Side-chain swaps in an antibody Fv modelled against an SMI1/KNR4 family protein

The starting design is an antibody Fv that lies across a helix, two strands and several loops of its target, an SMI1/KNR4 family protein from Streptomycetaceae. All structures and binding effects here are computed, and none is measured.

Target sequence: MSMGLPGWIGDVLDARRREFVESPDDEGIFGPPILRAGATEEDITRLRARFSQPLKEHYVEFLRHSDGMENFALGRPVYGSRDWLSGRAEEESEEFLQVLKNILRLDVGIPDGAEIIPISMEEDRTSGVFMIPPGDRRGRIFWLSHGDLCFYSDLRQLFRWAVSYDPSEINWTP

Starting design: VH: QVQLQQSGAELMKPGASVKISCKATGYDFIRRIHAWVKQRPGHGLEWIGEIWVQFGYTNYNEKFKGKATFTADTSSNTAYMQLSSLTSEDSAVYYCARNSDTSPSLLYWGQGTTLTVSS VL: DIQMTQTTSSLSASLGDRVTISCRASQDIRYVLNWYQQKPDGTVKLLIYYATRLQSGVPSRFSGSGSGTDYSLTISNLEQEDIATYFCQQSYSLKSTFGGGTKLEIK

This is the structural model for those sequences.
Amino acid sequence: MSMGLPGWIGDVLDARRREFVESPDDEGIFGPPILRAGATEEDITRLRARFSQPLKEHYVEFLRHSDGMENFALGRPVYGSRDWLSGRAEEESEEFLQVLKNILRLDVGIPDGAEIIPISMEEDRTSGVFMIPPGDRRGRIFWLSHGDLCFYSDLRQLFRWAVSYDPSEINWTP
Amino acid sequence: QVQLQQSGAELMKPGASVKISCKATGYDFIRRIHAWVKQRPGHGLEWIGEIWVQFGYTNYNEKFKGKATFTADTSSNTAYMQLSSLTSEDSAVYYCARNSDTSPSLLYWGQGTTLTVSS
Amino acid sequence: DIQMTQTTSSLSASLGDRVTISCRASQDIRYVLNWYQQKPDGTVKLLIYYATRLQSGVPSRFSGSGSGTDYSLTISNLEQEDIATYFCQQSYSLKSTFGGGTKLEIK
Repeated sequence: MSMGLPGWIGDVLDARRREFVESPDDEGIFGPPILRAGATEEDITRLRARFSQPLKEHYVEFLRHSDGMENFALGRPVYGSRDWLSGRAEEESEEFLQVLKNILRLDVGIPDGAEIIPISMEEDRTSGVFMIPPGDRRGRIFWLSHGDLCFYSDLRQLFRWAVSYDPSEINWTP
Repeated sequence: QVQLQQSGAELMKPGASVKISCKATGYDFIRRIHAWVKQRPGHGLEWIGEIWVQFGYTNYNEKFKGKATFTADTSSNTAYMQLSSLTSEDSAVYYCARNSDTSPSLLYWGQGTTLTVSS
Repeated sequence: DIQMTQTTSSLSASLGDRVTISCRASQDIRYVLNWYQQKPDGTVKLLIYYATRLQSGVPSRFSGSGSGTDYSLTISNLEQEDIATYFCQQSYSLKSTFGGGTKLEIK
């Protein structure tokens, strides 16, 4: 089963499978929790070239195992290379990025004009996960969730949270 | 226990301003979104807007821009809505509500504040 | 703005009935739809979020369904305490909107 699949990825898949069994999706809204085919090295190269900042190591590792994922947590996707190449990621994040612009003007530890890469974005107005350039002492991954801002030094911390939604899995580093 | 306690009923004259308060207890007030909702007698619920307290970010229904102003006092864990240039159309019950931890839904509601605007 | 329509403003049913309340969005809101119950005394409670997910503490006789533009709230085995007005709300857009409400009465 899942040979070669890192535990931090497999644990999320297992948790979503348990939810799917316990709360059947009779309307087909979220779909079964399955991984996509991994991104090719060419896809990853194109994705890197799209952005001015280097991609986080564990995000790239995830993409090699699954080029994004639907129904990652609470109906949220994690974007893959094909979501960026198709324009989906830009389209789904556009409105919320305007909210972020206003929040960033309030000096919450993210430099003005910083390149912000959506990694996970629900179409609702209150949640998104983003990558920012190196040099921020608070970590390169931030999650703005329902009015609360959290930073992660490691994408795997987000994945651990996604397993059980336990807020104690969140690592806040000012 | 999460609780939102709103200020009492208000009787106002046209042209005046009023400030309705919503005191939060039982959670970290700063880390949440607080919405304001209007309900006129015999009408449904109408979303006025919200404040993201940590950031001071406000998002208003276009209908209420210039009418409603949201603020928050983090020292007293209290959200405020000010309504200006009151008219009879502003007579309603006003609710404050706090968002869910896991969805963009309004999980906790205040008891409502009745505003009557009469000449 | 996204308009939310509940075409039935008032509904009468008997205890034990299965009742369905409809809500339609003016555009695709991709399951970001909430249902609320407002009791006659004005108390408002969240019932359903993300179209189908039951809020903790809400009786299992409540269920939500739908996607895209068409959504429903179903109450199986109607009880006296279910006398209330039911509102849908989309939170897909940053500017949220409520439906007009459906008042449920017991015959």

Numbering is sequential along each chain. H: and L: mark the binder's heavy and light chains, and unprefixed residues belong to the target. In CDR-H2, H:Trp52, H:Phe55 and H:Tyr57 cover a hydrophobic patch that includes Val99, Ile103 and Leu144. CDR-H1 and CDR-H3 meet the turn at His146 and Gly147, while the light chain reaches Ile29, Phe30 and the charged loop from Glu123 to Arg125. Each round is compared with the parent sequence, the best design up to that point.

Round 1 makes L:p.Leu94Gln in CDR-L3, where the leucine rests against Val99 and Arg125 and hydrogen-bonds to Arg125 through its backbone. The swap is predicted to leave binding about unchanged, and the parent stays. Glutamine loses the hydrogen bond but touches both residues, suggesting that its methylenes can stand in for leucine.

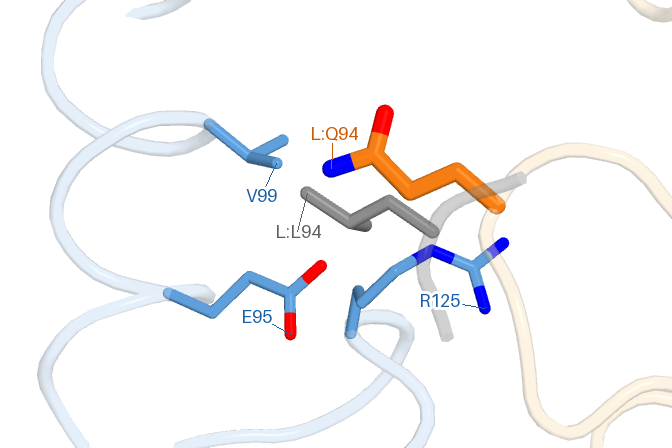
L:p.Leu94Gln near Glu95, Val99 and Arg125, with the old side chain gray, the new one orange and target residues blue. Only one of the repeated predictions is pictured each time, with dashes for its possible hydrogen bonds; the description keeps to bonds found in a majority of the models.

Round 2 makes H:p.Arg32Ser in CDR-H1, where the arginine only grazes His146 and Asp148. The binder is expected to bind far worse, and the swap is dropped. The variant cannot be placed reliably on the target. Such faint contacts do not explain the loss, though arginine may support the loop or complement the acidic surface.

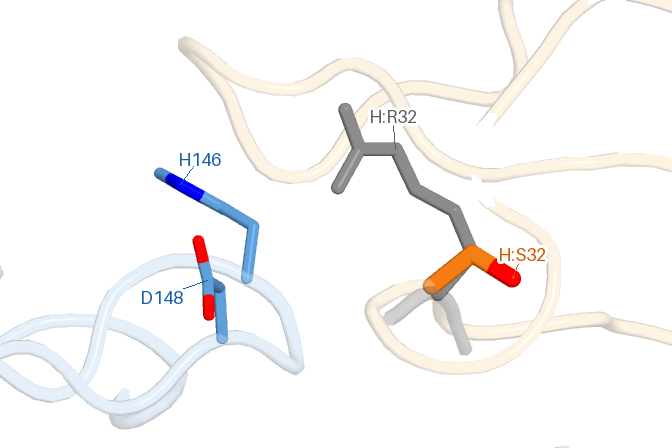
H:p.Arg32Ser beside His146 and Asp148.

Round 3 makes H:p.Glu50Arg/H:p.Phe55Met in CDR-H2. The glutamate forms a salt bridge with Arg125, and the phenylalanine nestles among Ile103, Val108, Leu144 and Leu149. In the prediction, the variant greatly underperforms the parent sequence and is discarded. No dependable complex emerges. Repulsion from Arg125 and loss of the aromatic ring are both plausible causes.

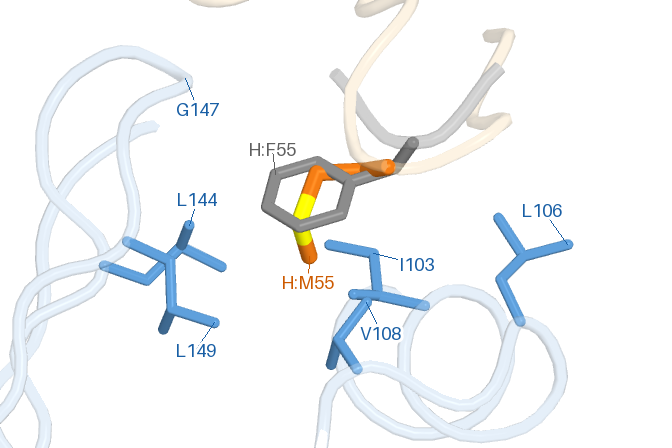
H:p.Phe55Met, laid onto the parent's pose, near Ile103, Val108, Leu144 and Leu149.

Round 4 makes H:p.Gln54Asn/L:p.Arg53Ile. The CDR-H2 glutamine brushes Gly147, Asp148 and Leu149, and the CDR-L2 arginine lies against Phe30. Computed binding is sharply reduced, so neither swap is kept. The variant's placement is uncertain. Isoleucine may lack the reach to cover Phe30, but the shortened amide could equally be responsible.

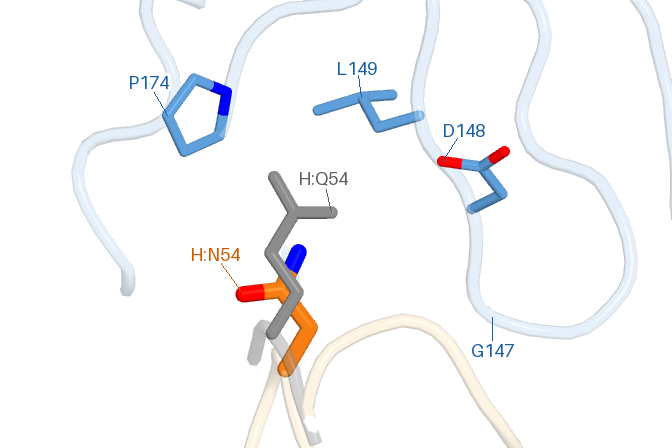
H:p.Gln54Asn beside Gly147, Asp148 and Leu149.

Round 5 makes H:p.Ile33Thr in CDR-H1, where isoleucine presses on His146 and Gly147. The predicted verdict is severe impairment, and isoleucine stays. The model finds no convincing arrangement. Threonine is also β-branched but smaller and polar, so the turn probably needs a fuller nonpolar cover.

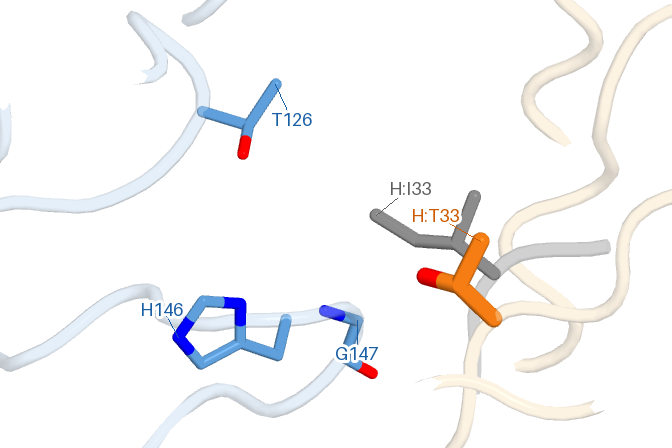
H:p.Ile33Thr near Thr126, His146 and Gly147.

Round 6 makes H:p.Ser103Leu/H:p.Pro104Leu in CDR-H3. The serine backbone hydrogen-bonds to His146, and the proline sits against Asp124. Modelled engagement fades steeply, and the pair is rejected. Without a trustworthy pose, one can only infer that two leucines crowd this polar site or reshape the loop.

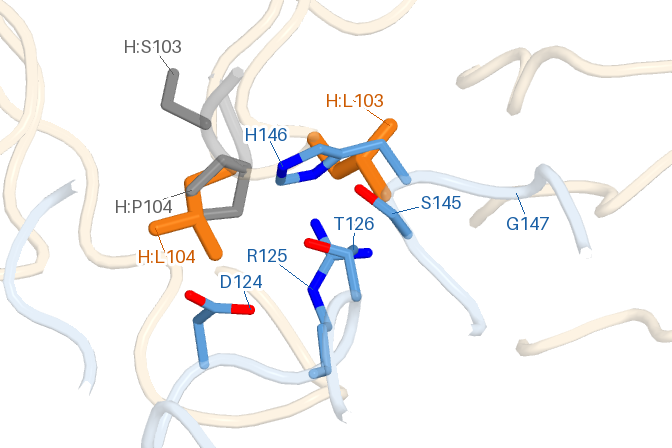
H:p.Ser103Leu/H:p.Pro104Leu, laid onto the parent's pose, near Asp124, Thr126 and His146.

Round 7 makes L:p.Thr52Asp in CDR-L2, where threonine lightly touches Ile29 and Phe30. The swap is predicted to give a much poorer binder and is dropped. The complex is no longer well defined. A carboxylate probably suits neither these hydrophobic residues nor the nearby Asp25, Asp26 and Glu27.

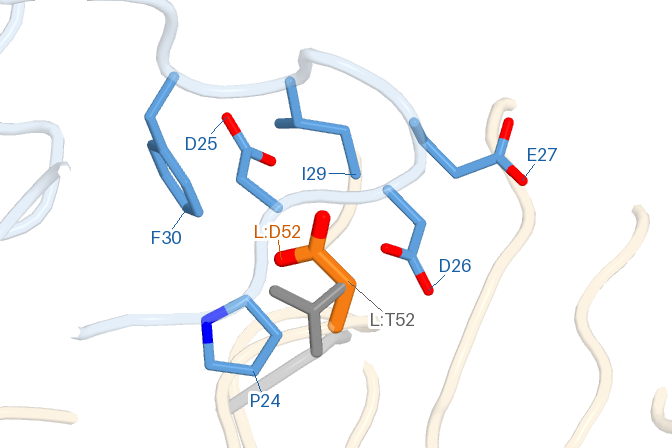
L:p.Thr52Asp near Asp25, Asp26, Glu27, Ile29 and Phe30.

Round 8 makes H:p.Ser100Ala/H:p.Ser103Tyr in CDR-H3. The first serine skims His146, and the second makes the backbone hydrogen bond to it. The binder is expected to bind about equally well, and the parent is retained. Both new residues only graze His146. L:Val32 gains contact with Asp124, while L:Tyr50 loses its hydrogen bond there. Since tyrosine is accommodated, bulk at H:103 alone seems unlikely to explain round 6.

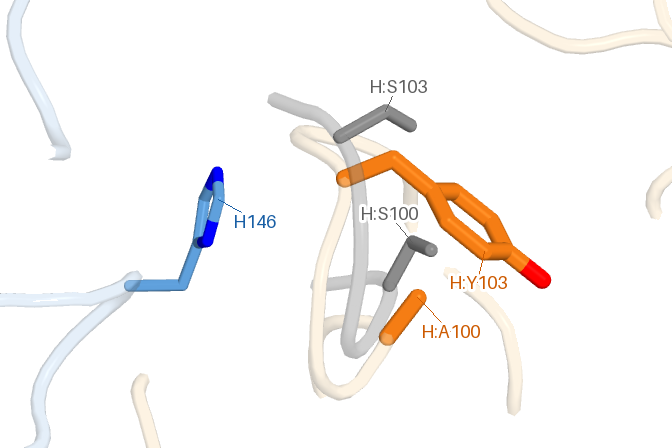
H:p.Ser100Ala/H:p.Ser103Tyr beside His146.

Round 9 makes H:p.Arg31Tyr/L:p.Leu94Arg. The CDR-H1 arginine lies against Asp148 and forms a salt bridge with it, and the leucine contacts Val99 and Arg125. The variant falls far short of the parent sequence in the prediction and is set aside. Its position on the target is unresolved. Removing the salt bridge or putting a positive charge beside Arg125 could each account for this.

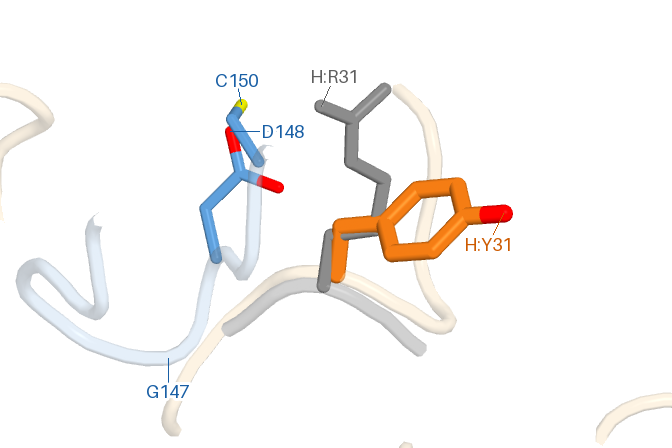
H:p.Arg31Tyr near Gly147, Asp148 and Cys150.

Round 10 makes H:p.Pro104Phe/L:p.Tyr31Arg. The proline contacts Asp124, and the CDR-L1 tyrosine leans on Ile29 and Phe30. Predicted binding is greatly reduced, and the parent stands. No reliable pose results. A large residue at H:104 again accompanies a loss, although removing the tyrosine ring from its hydrophobic partners may matter as much.

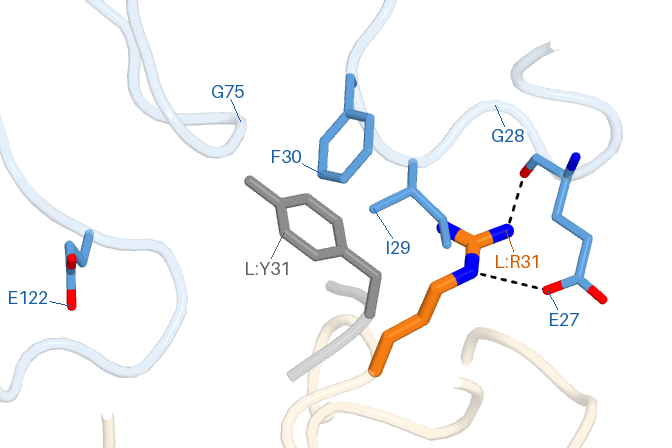
L:p.Tyr31Arg near Ile29, Phe30, Gly75 and Glu122.

Round 11 makes H:p.Phe55Trp/L:p.Thr52Ser. The phenylalanine occupies the hollow around Ile103 and Leu149, and the threonine brushes Ile29 and Phe30. The computed verdict is major impairment, so both swaps are dropped. The binder cannot be positioned with confidence. Tryptophan may overfill the hollow, or serine may offer too little nonpolar surface.

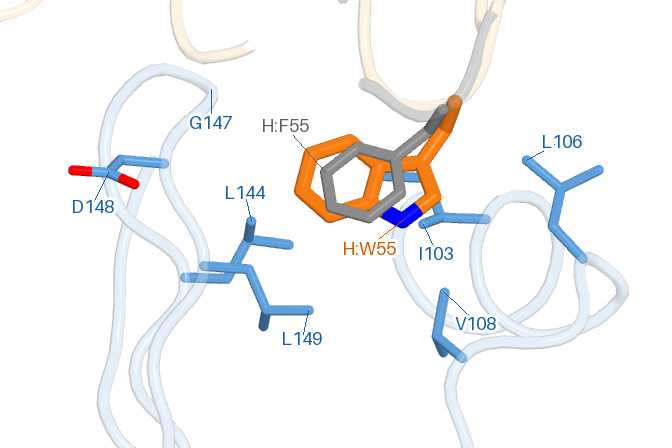
H:p.Phe55Trp among Ile103, Val108, Leu144 and Leu149.

Round 12 makes L:p.Thr52Val, again replacing the threonine at the edge of Ile29 and Phe30. Modelled engagement strengthens, and this variant becomes the parent sequence. Valine now sits firmly against Ile29. Exchanging a hydroxyl for a methyl keeps the shape and probably suits the hydrophobic neighbor, consistent with the opposite result for aspartate.

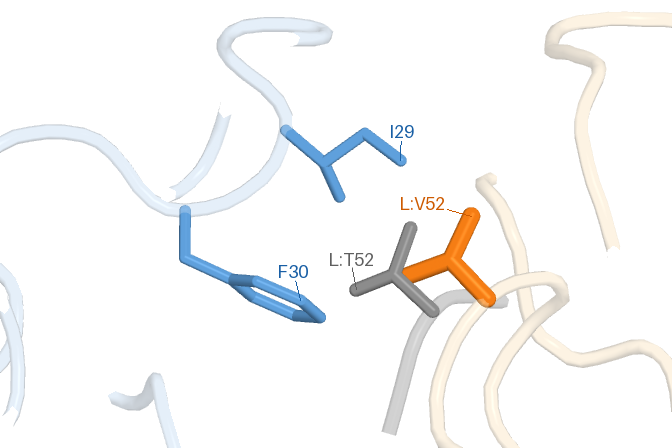
L:p.Thr52Val beside Ile29 and Phe30.

Round 13 makes H:p.Leu107Ala/L:p.Tyr92Arg. The CDR-H3 leucine has no persistent target contact, and in this parent the CDR-L3 tyrosine hydrogen-bonds to Arg125 through its backbone. The pair is predicted to give a better binder and is carried forward. Arginine lies along Glu123, forming a salt bridge and a hydrogen bond to its backbone, although it also approaches the like-charged Arg125. L:Tyr31 gains contact with Glu123, and L:Leu94 loses its packing against Arg125. The bonds to Glu123 offer a likely explanation, but the alanine, still away from the target, may help indirectly.

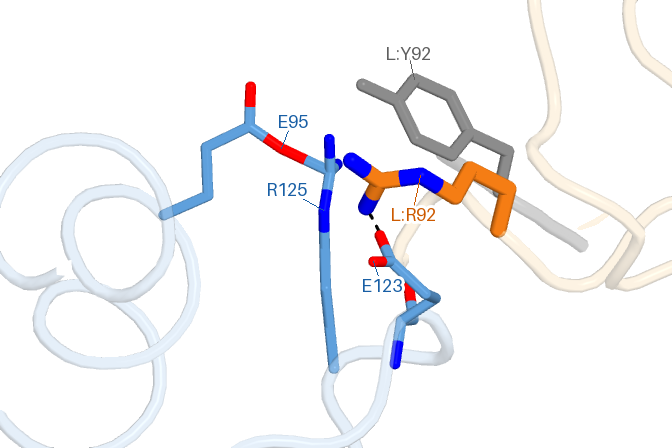
L:p.Tyr92Arg near Glu95, Glu123 and Arg125.

Round 14 makes H:p.Pro104Ala/L:p.Arg92His, replacing the proline against Asp124 and the arginine paired with Glu123. The binder is expected to bind better, and it becomes the new parent. Alanine touches Asp124 and Thr126 and makes a backbone hydrogen bond to Asp124, plausibly through the amide hydrogen that proline lacks. Histidine keeps the bond to the Glu123 backbone and sheds both the salt bridge and the charge conflict with Arg125. H:Ile33 gains contact with Thr126, H:Trp52 with Val99, and L:Tyr50 with Glu122. Either swap could supply the benefit.

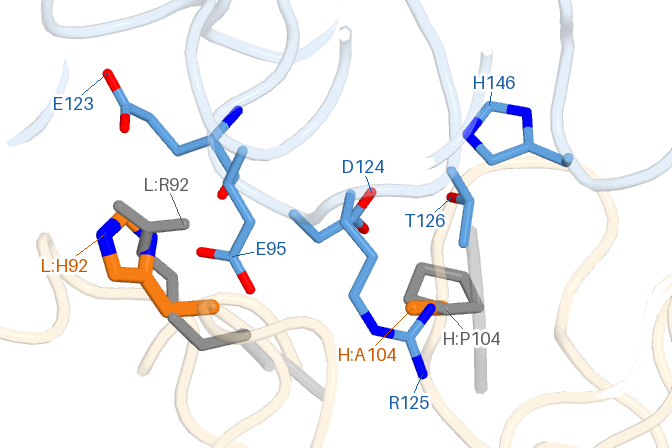
H:p.Pro104Ala/L:p.Arg92His near Glu123, Asp124, Arg125 and Thr126.

Round 15 makes H:p.Ile30Thr in CDR-H1, where isoleucine just reaches Gly147. The variant roughly matches the parent sequence in the prediction and is not adopted. Threonine is equally peripheral, which probably explains the tolerance. Elsewhere, L:His92 gains packing against Glu123, while the contacts of H:Trp52 with Val99, L:Arg30 with Glu92 and L:Leu94 with Glu95 lapse.

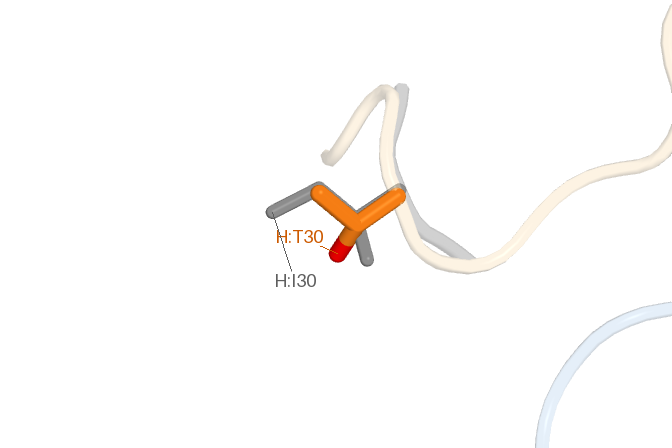
H:p.Ile30Thr, with no target residue near enough to be drawn.

Round 16 makes H:p.Arg31His/H:p.Trp52Leu. The arginine pairs with Asp148, and the tryptophan spans Val99, Ile103, Thr126, Leu144 and Gly147. Computed binding is drastically reduced, and the parent is kept. No credible complex forms in the model. Leucine probably cannot cover the indole's footprint, and mostly neutral histidine is a weak substitute in a salt bridge, but the two effects cannot be separated.

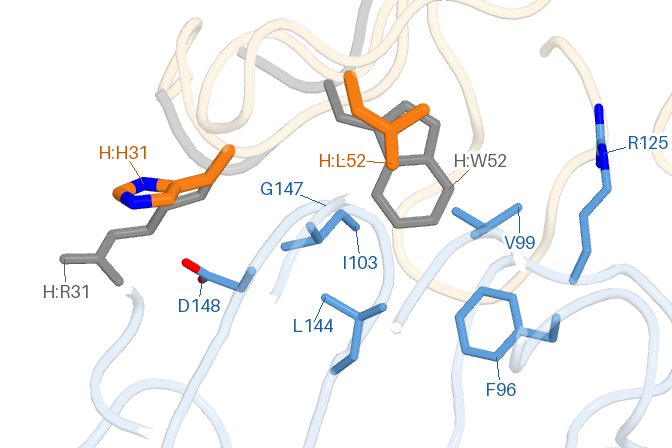
H:p.Arg31His/H:p.Trp52Leu near Val99, Ile103, Leu144, Gly147 and Asp148.

Round 17 makes H:p.Phe55Leu/L:p.Ser93Asn. The phenylalanine contacts Ile103, Val108, Leu144 and Leu149, and the CDR-L3 serine grazes Glu95. The predicted verdict is essentially no change, so the parent remains. Leucine holds only Ile103 and Leu149, and asparagine still just brushes Glu95. L:His92 gains packing against Glu123, and H:Trp52 loses Val99. An aromatic ring thus seems dispensable at H:55, which casts more suspicion on the charge reversal in round 3.

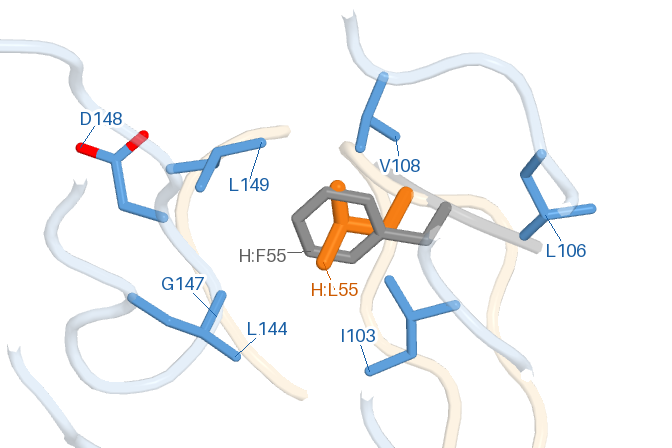
H:p.Phe55Leu among Ile103, Val108, Leu144 and Leu149.

The best design overall comes from round 14 and differs from the start by H:p.Pro104Ala/H:p.Leu107Ala/L:p.Thr52Val/L:p.Tyr92His. It is predicted to bind far better than the start, with moderate confidence in its modelled interface.

Final design: VH: QVQLQQSGAELMKPGASVKISCKATGYDFIRRIHAWVKQRPGHGLEWIGEIWVQFGYTNYNEKFKGKATFTADTSSNTAYMQLSSLTSEDSAVYYCARNSDTSASLAYWGQGTTLTVSS VL: DIQMTQTTSSLSASLGDRVTISCRASQDIRYVLNWYQQKPDGTVKLLIYYAVRLQSGVPSRFSGSGSGTDYSLTISNLEQEDIATYFCQQSHSLKSTFGGGTKLEIK

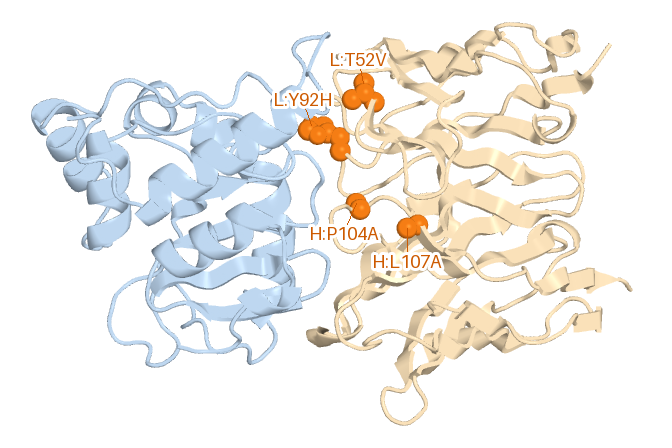
The whole final complex, with the target pale blue, the binder pale orange and side chains that differ from the start as orange spheres.

Against this target, the predictions favor broad hydrophobic cover of the Val99, Ile103 and Leu144 patch by H:Trp52, H:Tyr57 and phenylalanine or perhaps leucine at H:55. They favor nonpolar H:Ile33 over the His146 turn, arginine at H:31 facing Asp148, and retention of H:Arg32. Ile29 and Phe30 are well served by valine at L:52, flanked by L:Tyr31 and L:Arg53. The loop from Glu122 to Asp124 appears to want hydrogen bonds, supplied by L:Tyr50, L:His92 and the backbone of a small residue at H:104, with L:Arg30 pairing with Glu123 and Glu92. H:30, H:100, H:103, L:93 and L:94 tolerate at least some change.

The single swaps argue against aspartate at L:52, threonine at H:33 and serine at H:32. On the weaker evidence of paired swaps, the predictions also disfavor large residues at H:104, tryptophan at H:55, shrinking H:Trp52, and arginine at H:50 or L:94, facing Arg125.